Target, the KEOPS complex Pcc1-like subunit from Methanobacteriaceae: MGIIEGVETELEMKFETQQDAEIVLRSVEPEIRTAPSERTSVNIDLSGNVLKIKIDAEDTTSLRASLNSYLRWVKLSYEVLELKKFVNRPSKN

Starting design, a 63-residue minibinder: MSEEEIIELFKKLMAALLPDGEVVEAEVEFDGDRARLRQWIDMEPKGLEIYSETVMTFKEEEE

Folding the sequences together gives this model.
Amino acid sequence: MGIIEGVETELEMKFETQQDAEIVLRSVEPEIRTAPSERTSVNIDLSGNVLKIKIDAEDTTSLRASLNSYLRWVKLSYEVLELKKFVNRPSKN
Amino acid sequence: MSEEEIIELFKKLMAALLPDGEVVEAEVEFDGDRARLRQWIDMEPKGLEIYSETVMTFKEEEE
Repeated sequence: MGIIEGVETELEMKFETQQDAEIVLRSVEPEIRTAPSERTSVNIDLSGNVLKIKIDAEDTTSLRASLNSYLRWVKLSYEVLELKKFVNRPSKN
Repeated sequence: MSEEEIIELFKKLMAALLPDGEVVEAEVEFDGDRARLRQWIDMEPKGLEIYSETVMTFKEEEE
């Protein structure tokens, strides 16, 4: 095989509910819009309870950096979501 | 670029996905001018499952 012309990753993230996926989507979309994208292209889409992120990059270094950033944001958003569900449960009354 | 070198690049990409996840299964496929890595990952906290497909596309090298 020759020289790398491009790399792409598609992530399919399956949440327990569609509601969870929507919350994470709304948390991540603003970060996509504000990020520089000259060397990468990012698309995000939701189907049911599956959040899809597709990243197209010119090289593996750019792809890896983007993956780290977006997955970190997704994970943090999901951790906050799960914590809020736990705290808001009406279990004391 | 050899298959071994491509696999090492995929390993570096897998490391980027794994700091808080566990890979359940991974497959590498070579097909013409493309190499594909497929991964299935369970993330913490529970309830988040990730399927990842990474494709490298190659072009001819000019002398």

The site combines an exposed strand edge with a helical face. Binder strand 3 pairs through backbone hydrogen bonds with target residues Ile3 to Lys14, a stretch rich in glutamate. Binder helix 1 lies against target Leu63, Arg64, Leu67, Leu71 and Lys75, and a binder loop reaches target Tyr78. All structures and binding outcomes here come from computation, not experiment. Each variant is made from and compared with the reference, the best design so far.

The first variant combines F30L, G32V and F58Y. Binder Phe30 rests on target Met1, loop residue Gly32 grazes it, and Phe58 in strand 3 covers target Met1 through Ile4. The variant is inferior by the score. Leu30 and Val32 make no stable contact and Tyr58 only skims the target, suggesting a loosened hold on its N-terminus.

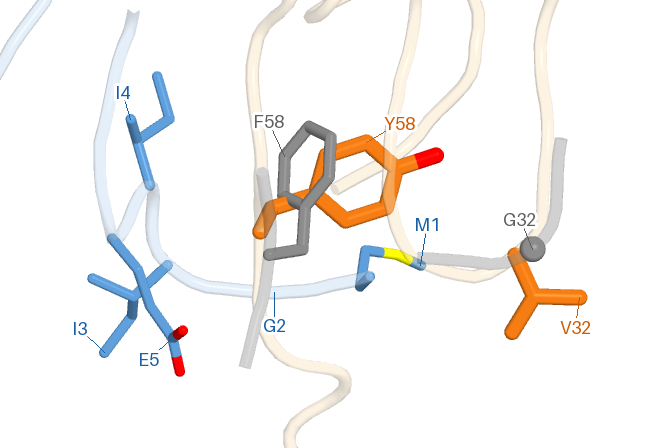
F58Y and G32V near target Met1 through Glu5, with old side chains gray, new ones orange and target residues blue. Here and below, any dashes link polar atoms that lie close in one sampled model; the text counts only contacts that most of the models share.

Y51I, V55I and F58Y all fall in strand 3, where Tyr51 pairs with target Glu12, Val55 pairs with Glu8, and Phe58 covers the target's N-terminus. The predicted effect is negative. The strand pairing survives, but Tyr58 touches only target Ile4, and several contacts with target Met1 vanish. F58Y is a plausible cause in both variants, though neither isolates it.

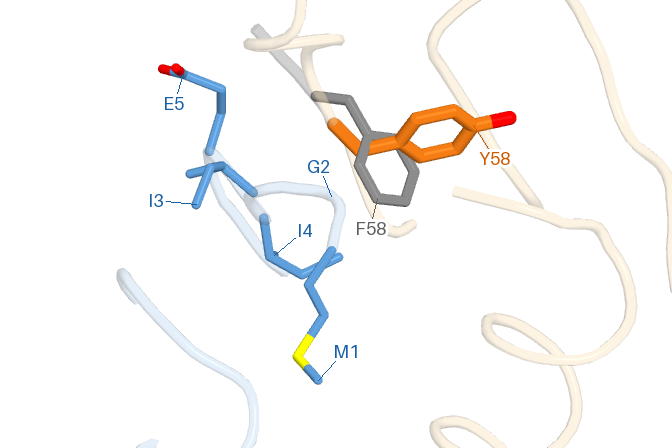
F58Y beside target Met1 through Glu5.

E49P replaces a strand 3 glutamate whose backbone bonds to target Lys14. The swap is predicted to be tolerated, without gain, and the reference stands. Proline keeps the bond, presumably through its carbonyl, while binder Leu48 loses contact with target Met13.

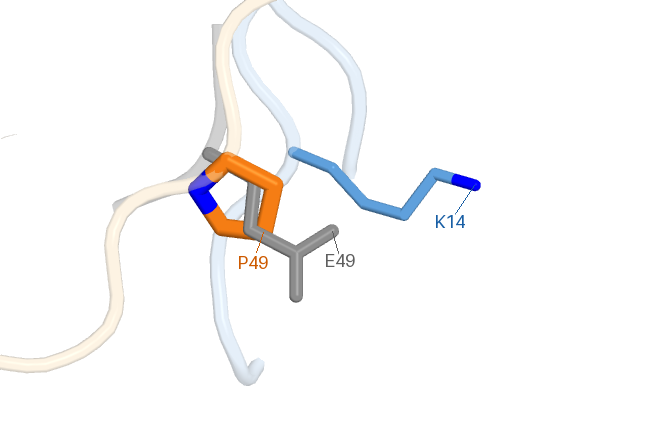
E49P beside target Lys14.

Next come L13I, D20Y and E22T. In helix 1, Leu13 touches target Leu63 and Arg64, and Asp20 forms a salt bridge with target Lys75; Glu22 in strand 1 has no stable partner. This variant comes out ahead in the prediction and becomes the reference. Tyr20 hydrogen-bonds to target Asn68 and lies against Leu71, Arg72 and Lys75, while Ile13 adds target Thr60 and Thr22 stays free. A broad ring with a polar tip probably suits this mixed surface, although the three swaps share the credit.

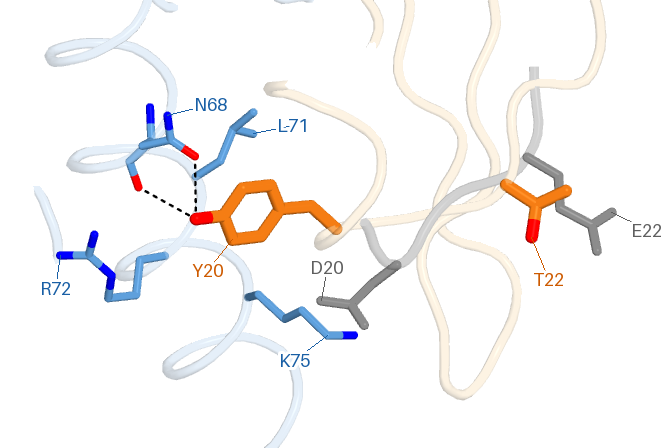
D20Y and E22T with target Asn68, Leu71, Arg72 and Lys75.

A16S, D33E and E61K alter a helix alanine resting on target Arg64 and two loop residues, Asp33 grazing target Met1 and Glu61 touching target Ile3. The combination is computed to be unfavorable. Ser16 gains a hydrogen bond to Arg64, but both loop positions disengage. The new bond may not repay those losses and the cost of stripping water from a hydroxyl.

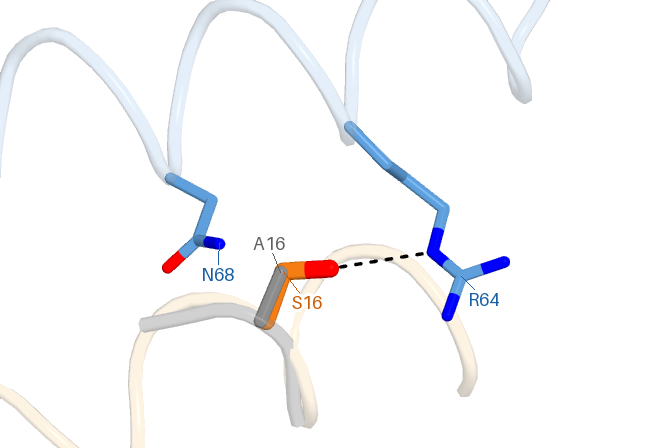
A16S with target Arg64 and Asn68.

I6V, I50Y and M56L change three hydrophobic contacts: binder Ile6 on target Met1, Ile50 on Met13, and Met56 on Val7 and Thr60. The variant comes out behind in the prediction. Val6 keeps its partner and Tyr50 additionally reaches target Leu11 and Leu71, but Leu56 loses Thr60. A bulky, partly polar ring may fit poorly between the target's strand and helix.

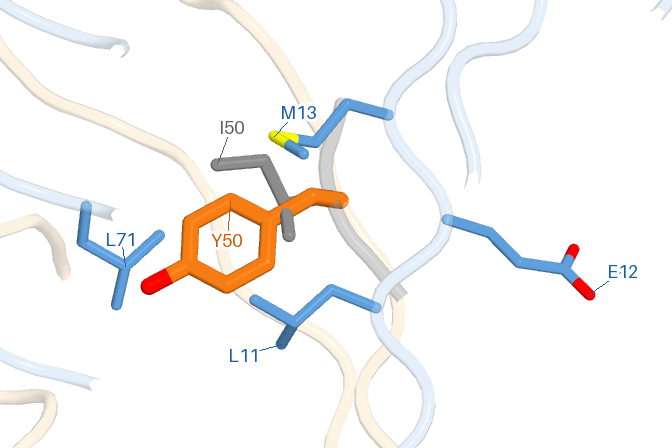
I50Y among target Leu11, Glu12, Met13 and Leu71.

M56L recurs with R34E and T57R. Arg34 in strand 2 brushes target Met1, and Thr57 in strand 3 pairs with target Glu5 and Gly6. The predicted effect is neutral, so the reference is kept. Arg57 adds a salt bridge to target Glu8, Leu56 again loses target Thr60, and Glu34 remains peripheral. Gain and loss may cancel.

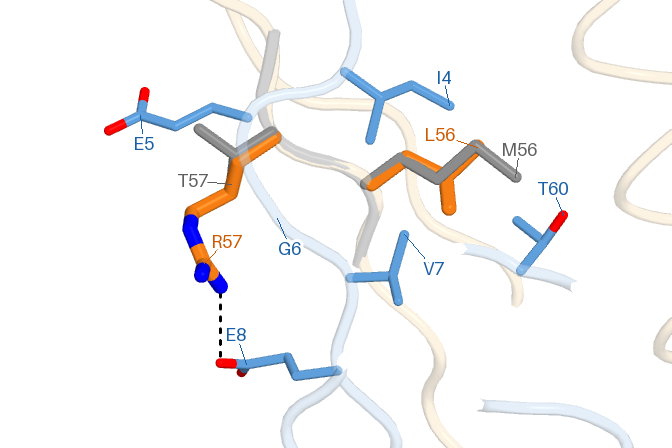
T57R and M56L with target Ile4 through Glu8 and Thr60.

Another variant carries L9Q, A16L and A35Y. In helix 1, Leu9 touches target Thr60 and Ala16 touches Arg64; Ala35 in strand 2 has no stable target contact. These swaps are predicted to be severely damaging. Gln9 hydrogen-bonds to target Thr60 and Arg64, and Leu16 extends to Leu67 and Asn68, but binder Tyr20 loses its bond to the Asn68 backbone. Leu16 may crowd the helices, or Tyr35, still off the interface, may strain the binder's fold.

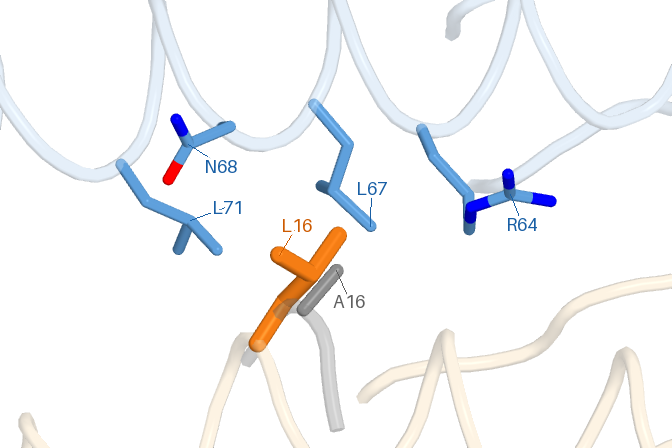
A16L with target Arg64, Leu67, Asn68 and Leu71.

I13E, F30M and A35F replace the isoleucine on target Thr60, Leu63 and Arg64, the phenylalanine on target Met1, and the noncontacting alanine. The result is far inferior by the score. Glu13 trades its packing for a salt bridge to Arg64, and neither Met30 nor Phe35 holds the target. A charge at this packed position is probably costly, though bulk at binder position 35 is again suspect.

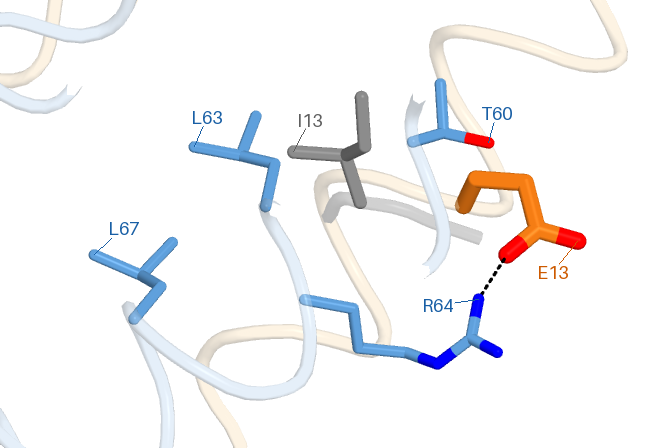
I13E with target Thr60, Leu63, Arg64 and Leu67.

Y51I, E53R and T57R run along one face of strand 3, where the old residues pair with target Glu12, Glu10, and Glu5 and Gly6, respectively. The variant is superior by the score, and all three swaps carry forward. These pairings persist, although binder Glu49 loses its bond to target Lys14. Arg53 forms salt bridges with target Glu10 and Glu12, and Arg57 with Glu8. A better charge match to the acidic strand is the likely reason.

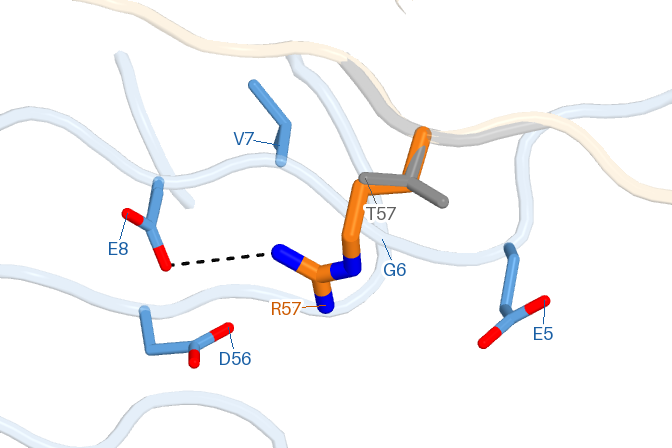
T57R with target Glu5 through Glu8 and Asp56.

Y20L, L48I and R57E span the interface: Tyr20 sits on the target helix around Asn68, Leu48 touches target Phe15 and Tyr78, and Arg57 bridges to target Glu8. The predicted effect is strongly negative. The complex cannot be modelled reliably, so the new contacts are unknown. Removing the ring and placing an acid beside glutamates could both contribute.

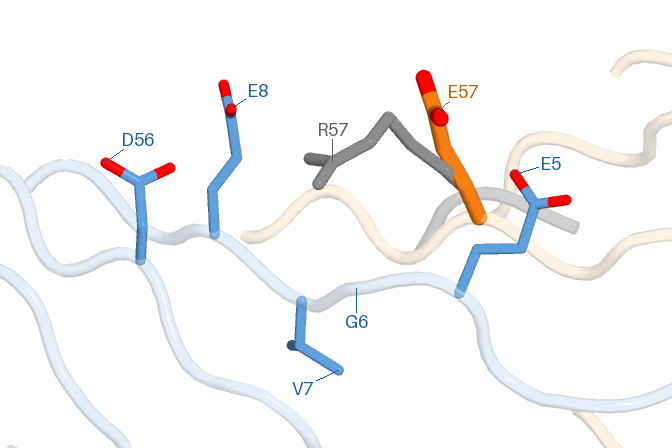
R57E with target Glu5 through Glu8 and Asp56.

R53T alone removes the arginine bridging target Glu10 and Glu12. It comes out level in the prediction and is not adopted. Thr53 retains only the backbone pairing. These salt bridges thus seem dispensable, and any earlier benefit of E53R may have come from removing an acid.

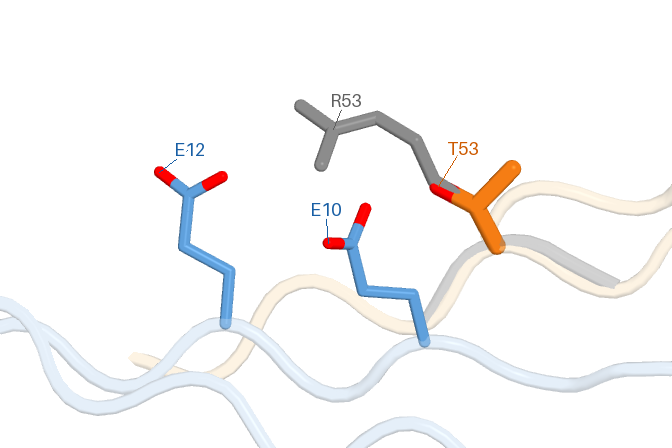
R53T beside target Glu10 and Glu12.

K46L changes a loop lysine that bonds through its backbone to target Tyr78, touches Glu82 and lies near Arg89. The swap is computed to be unfavorable. Leu46 contacts target Tyr78 and Glu79, but binder Met43 and Pro45 both lose Tyr78. Lysine may position the loop better beside this acidic patch.

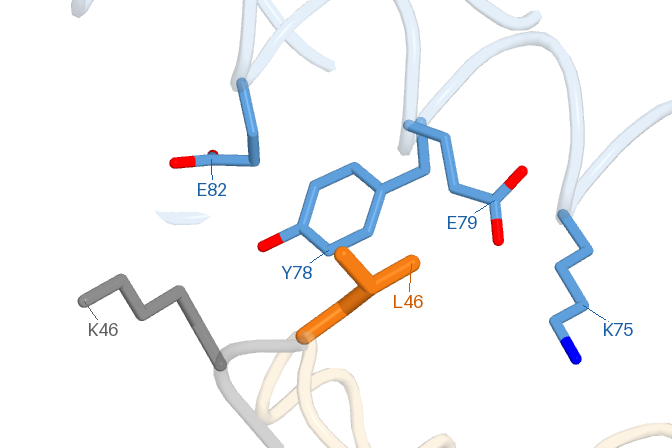
K46L with target Lys75, Tyr78, Glu79 and Glu82.

M1W, L17N and R57Q are made together. Binder Met1 pairs with the target's N-terminus, Leu17 in helix 1 touches target Leu71, and Arg57 bridges to target Glu8. The variant falls far behind in the prediction. Trp1 still engages the terminus, but Gln57 lacks the salt bridge and Asn17 sets a polar amide against Leu71; either could underlie the loss.

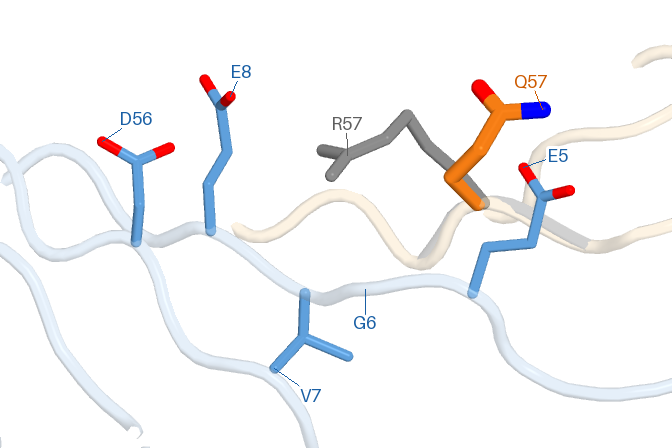
R57Q with target Glu5 through Glu8 and Asp56.

M43I replaces the strand 2 methionine lying against target Val74, Lys75 and Tyr78. This single swap is predicted to be highly damaging. The binder shifts, with Ile43 now pairing with target Lys14 and touching Phe15, and distant contacts with target Met1 disappear. Methionine's flexible reach apparently supports a placement that the shorter, branched isoleucine cannot.

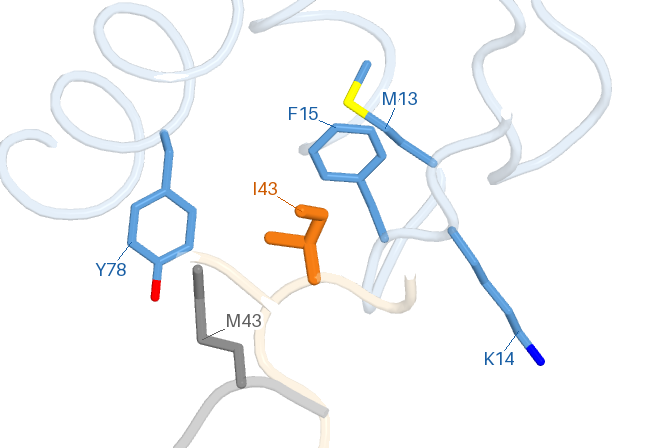
M43I with target Met13, Lys14, Phe15 and Tyr78, the old binder overlaid on the new pose.

E49P is tried on the current reference, where Glu49 only grazes target Glu12, Met13 and Lys14. Here it is predicted to be advantageous and is kept. Pro49 makes equally little contact, but binder Pro45 gains target Glu79, and binder Lys46 forms a salt bridge with Glu82. Proline may shape the neighboring loop, and its earlier neutrality suggests that the benefit depends on the swaps adopted since.

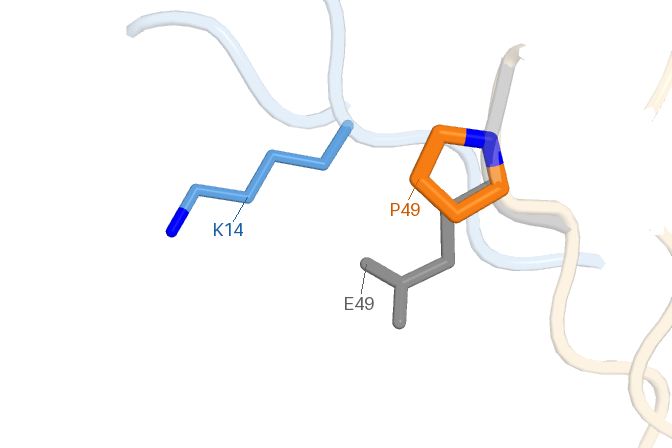
E49P beside target Lys14.

The best design overall carries L13I, D20Y, E22T, E49P, Y51I, E53R and T57R. It is far superior to the start by the score, and its interface is predicted with confidence.

Final design: MSEEEIIELFKKIMAALLPYGTVVEAEVEFDGDRARLRQWIDMEPKGLPIISRTVMRFKEEEE

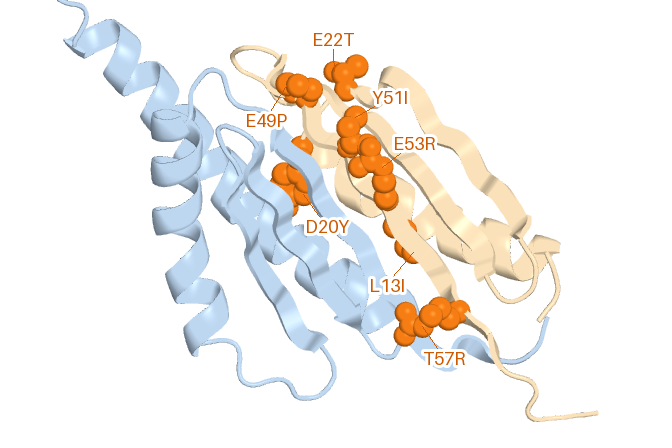
The final complex, with the target pale blue, the binder pale orange and side chains that differ from the start as orange spheres.

The predictions favor a binder that pairs along the target's edge strand while covering the adjoining helix. Facing the strand's glutamates, they favor arginine at binder position 57 and a nonacidic residue, arginine or threonine, at 53. Against the helix, they favor tyrosine at 20, aliphatic side chains at 9, 13 and 17, and a small alanine at 16, while phenylalanines at 30 and 58 cover the target's N-terminus. Most of these preferences are inferred from combined swaps. Single swaps support binder Met43, Lys46 and, in the improved background, Pro49. The changes to avoid, by these predictions, are branching at 43 with isoleucine, acids facing the acidic strand, polar residues at the helix's hydrophobic contacts, and possibly large rings at 35 or 50.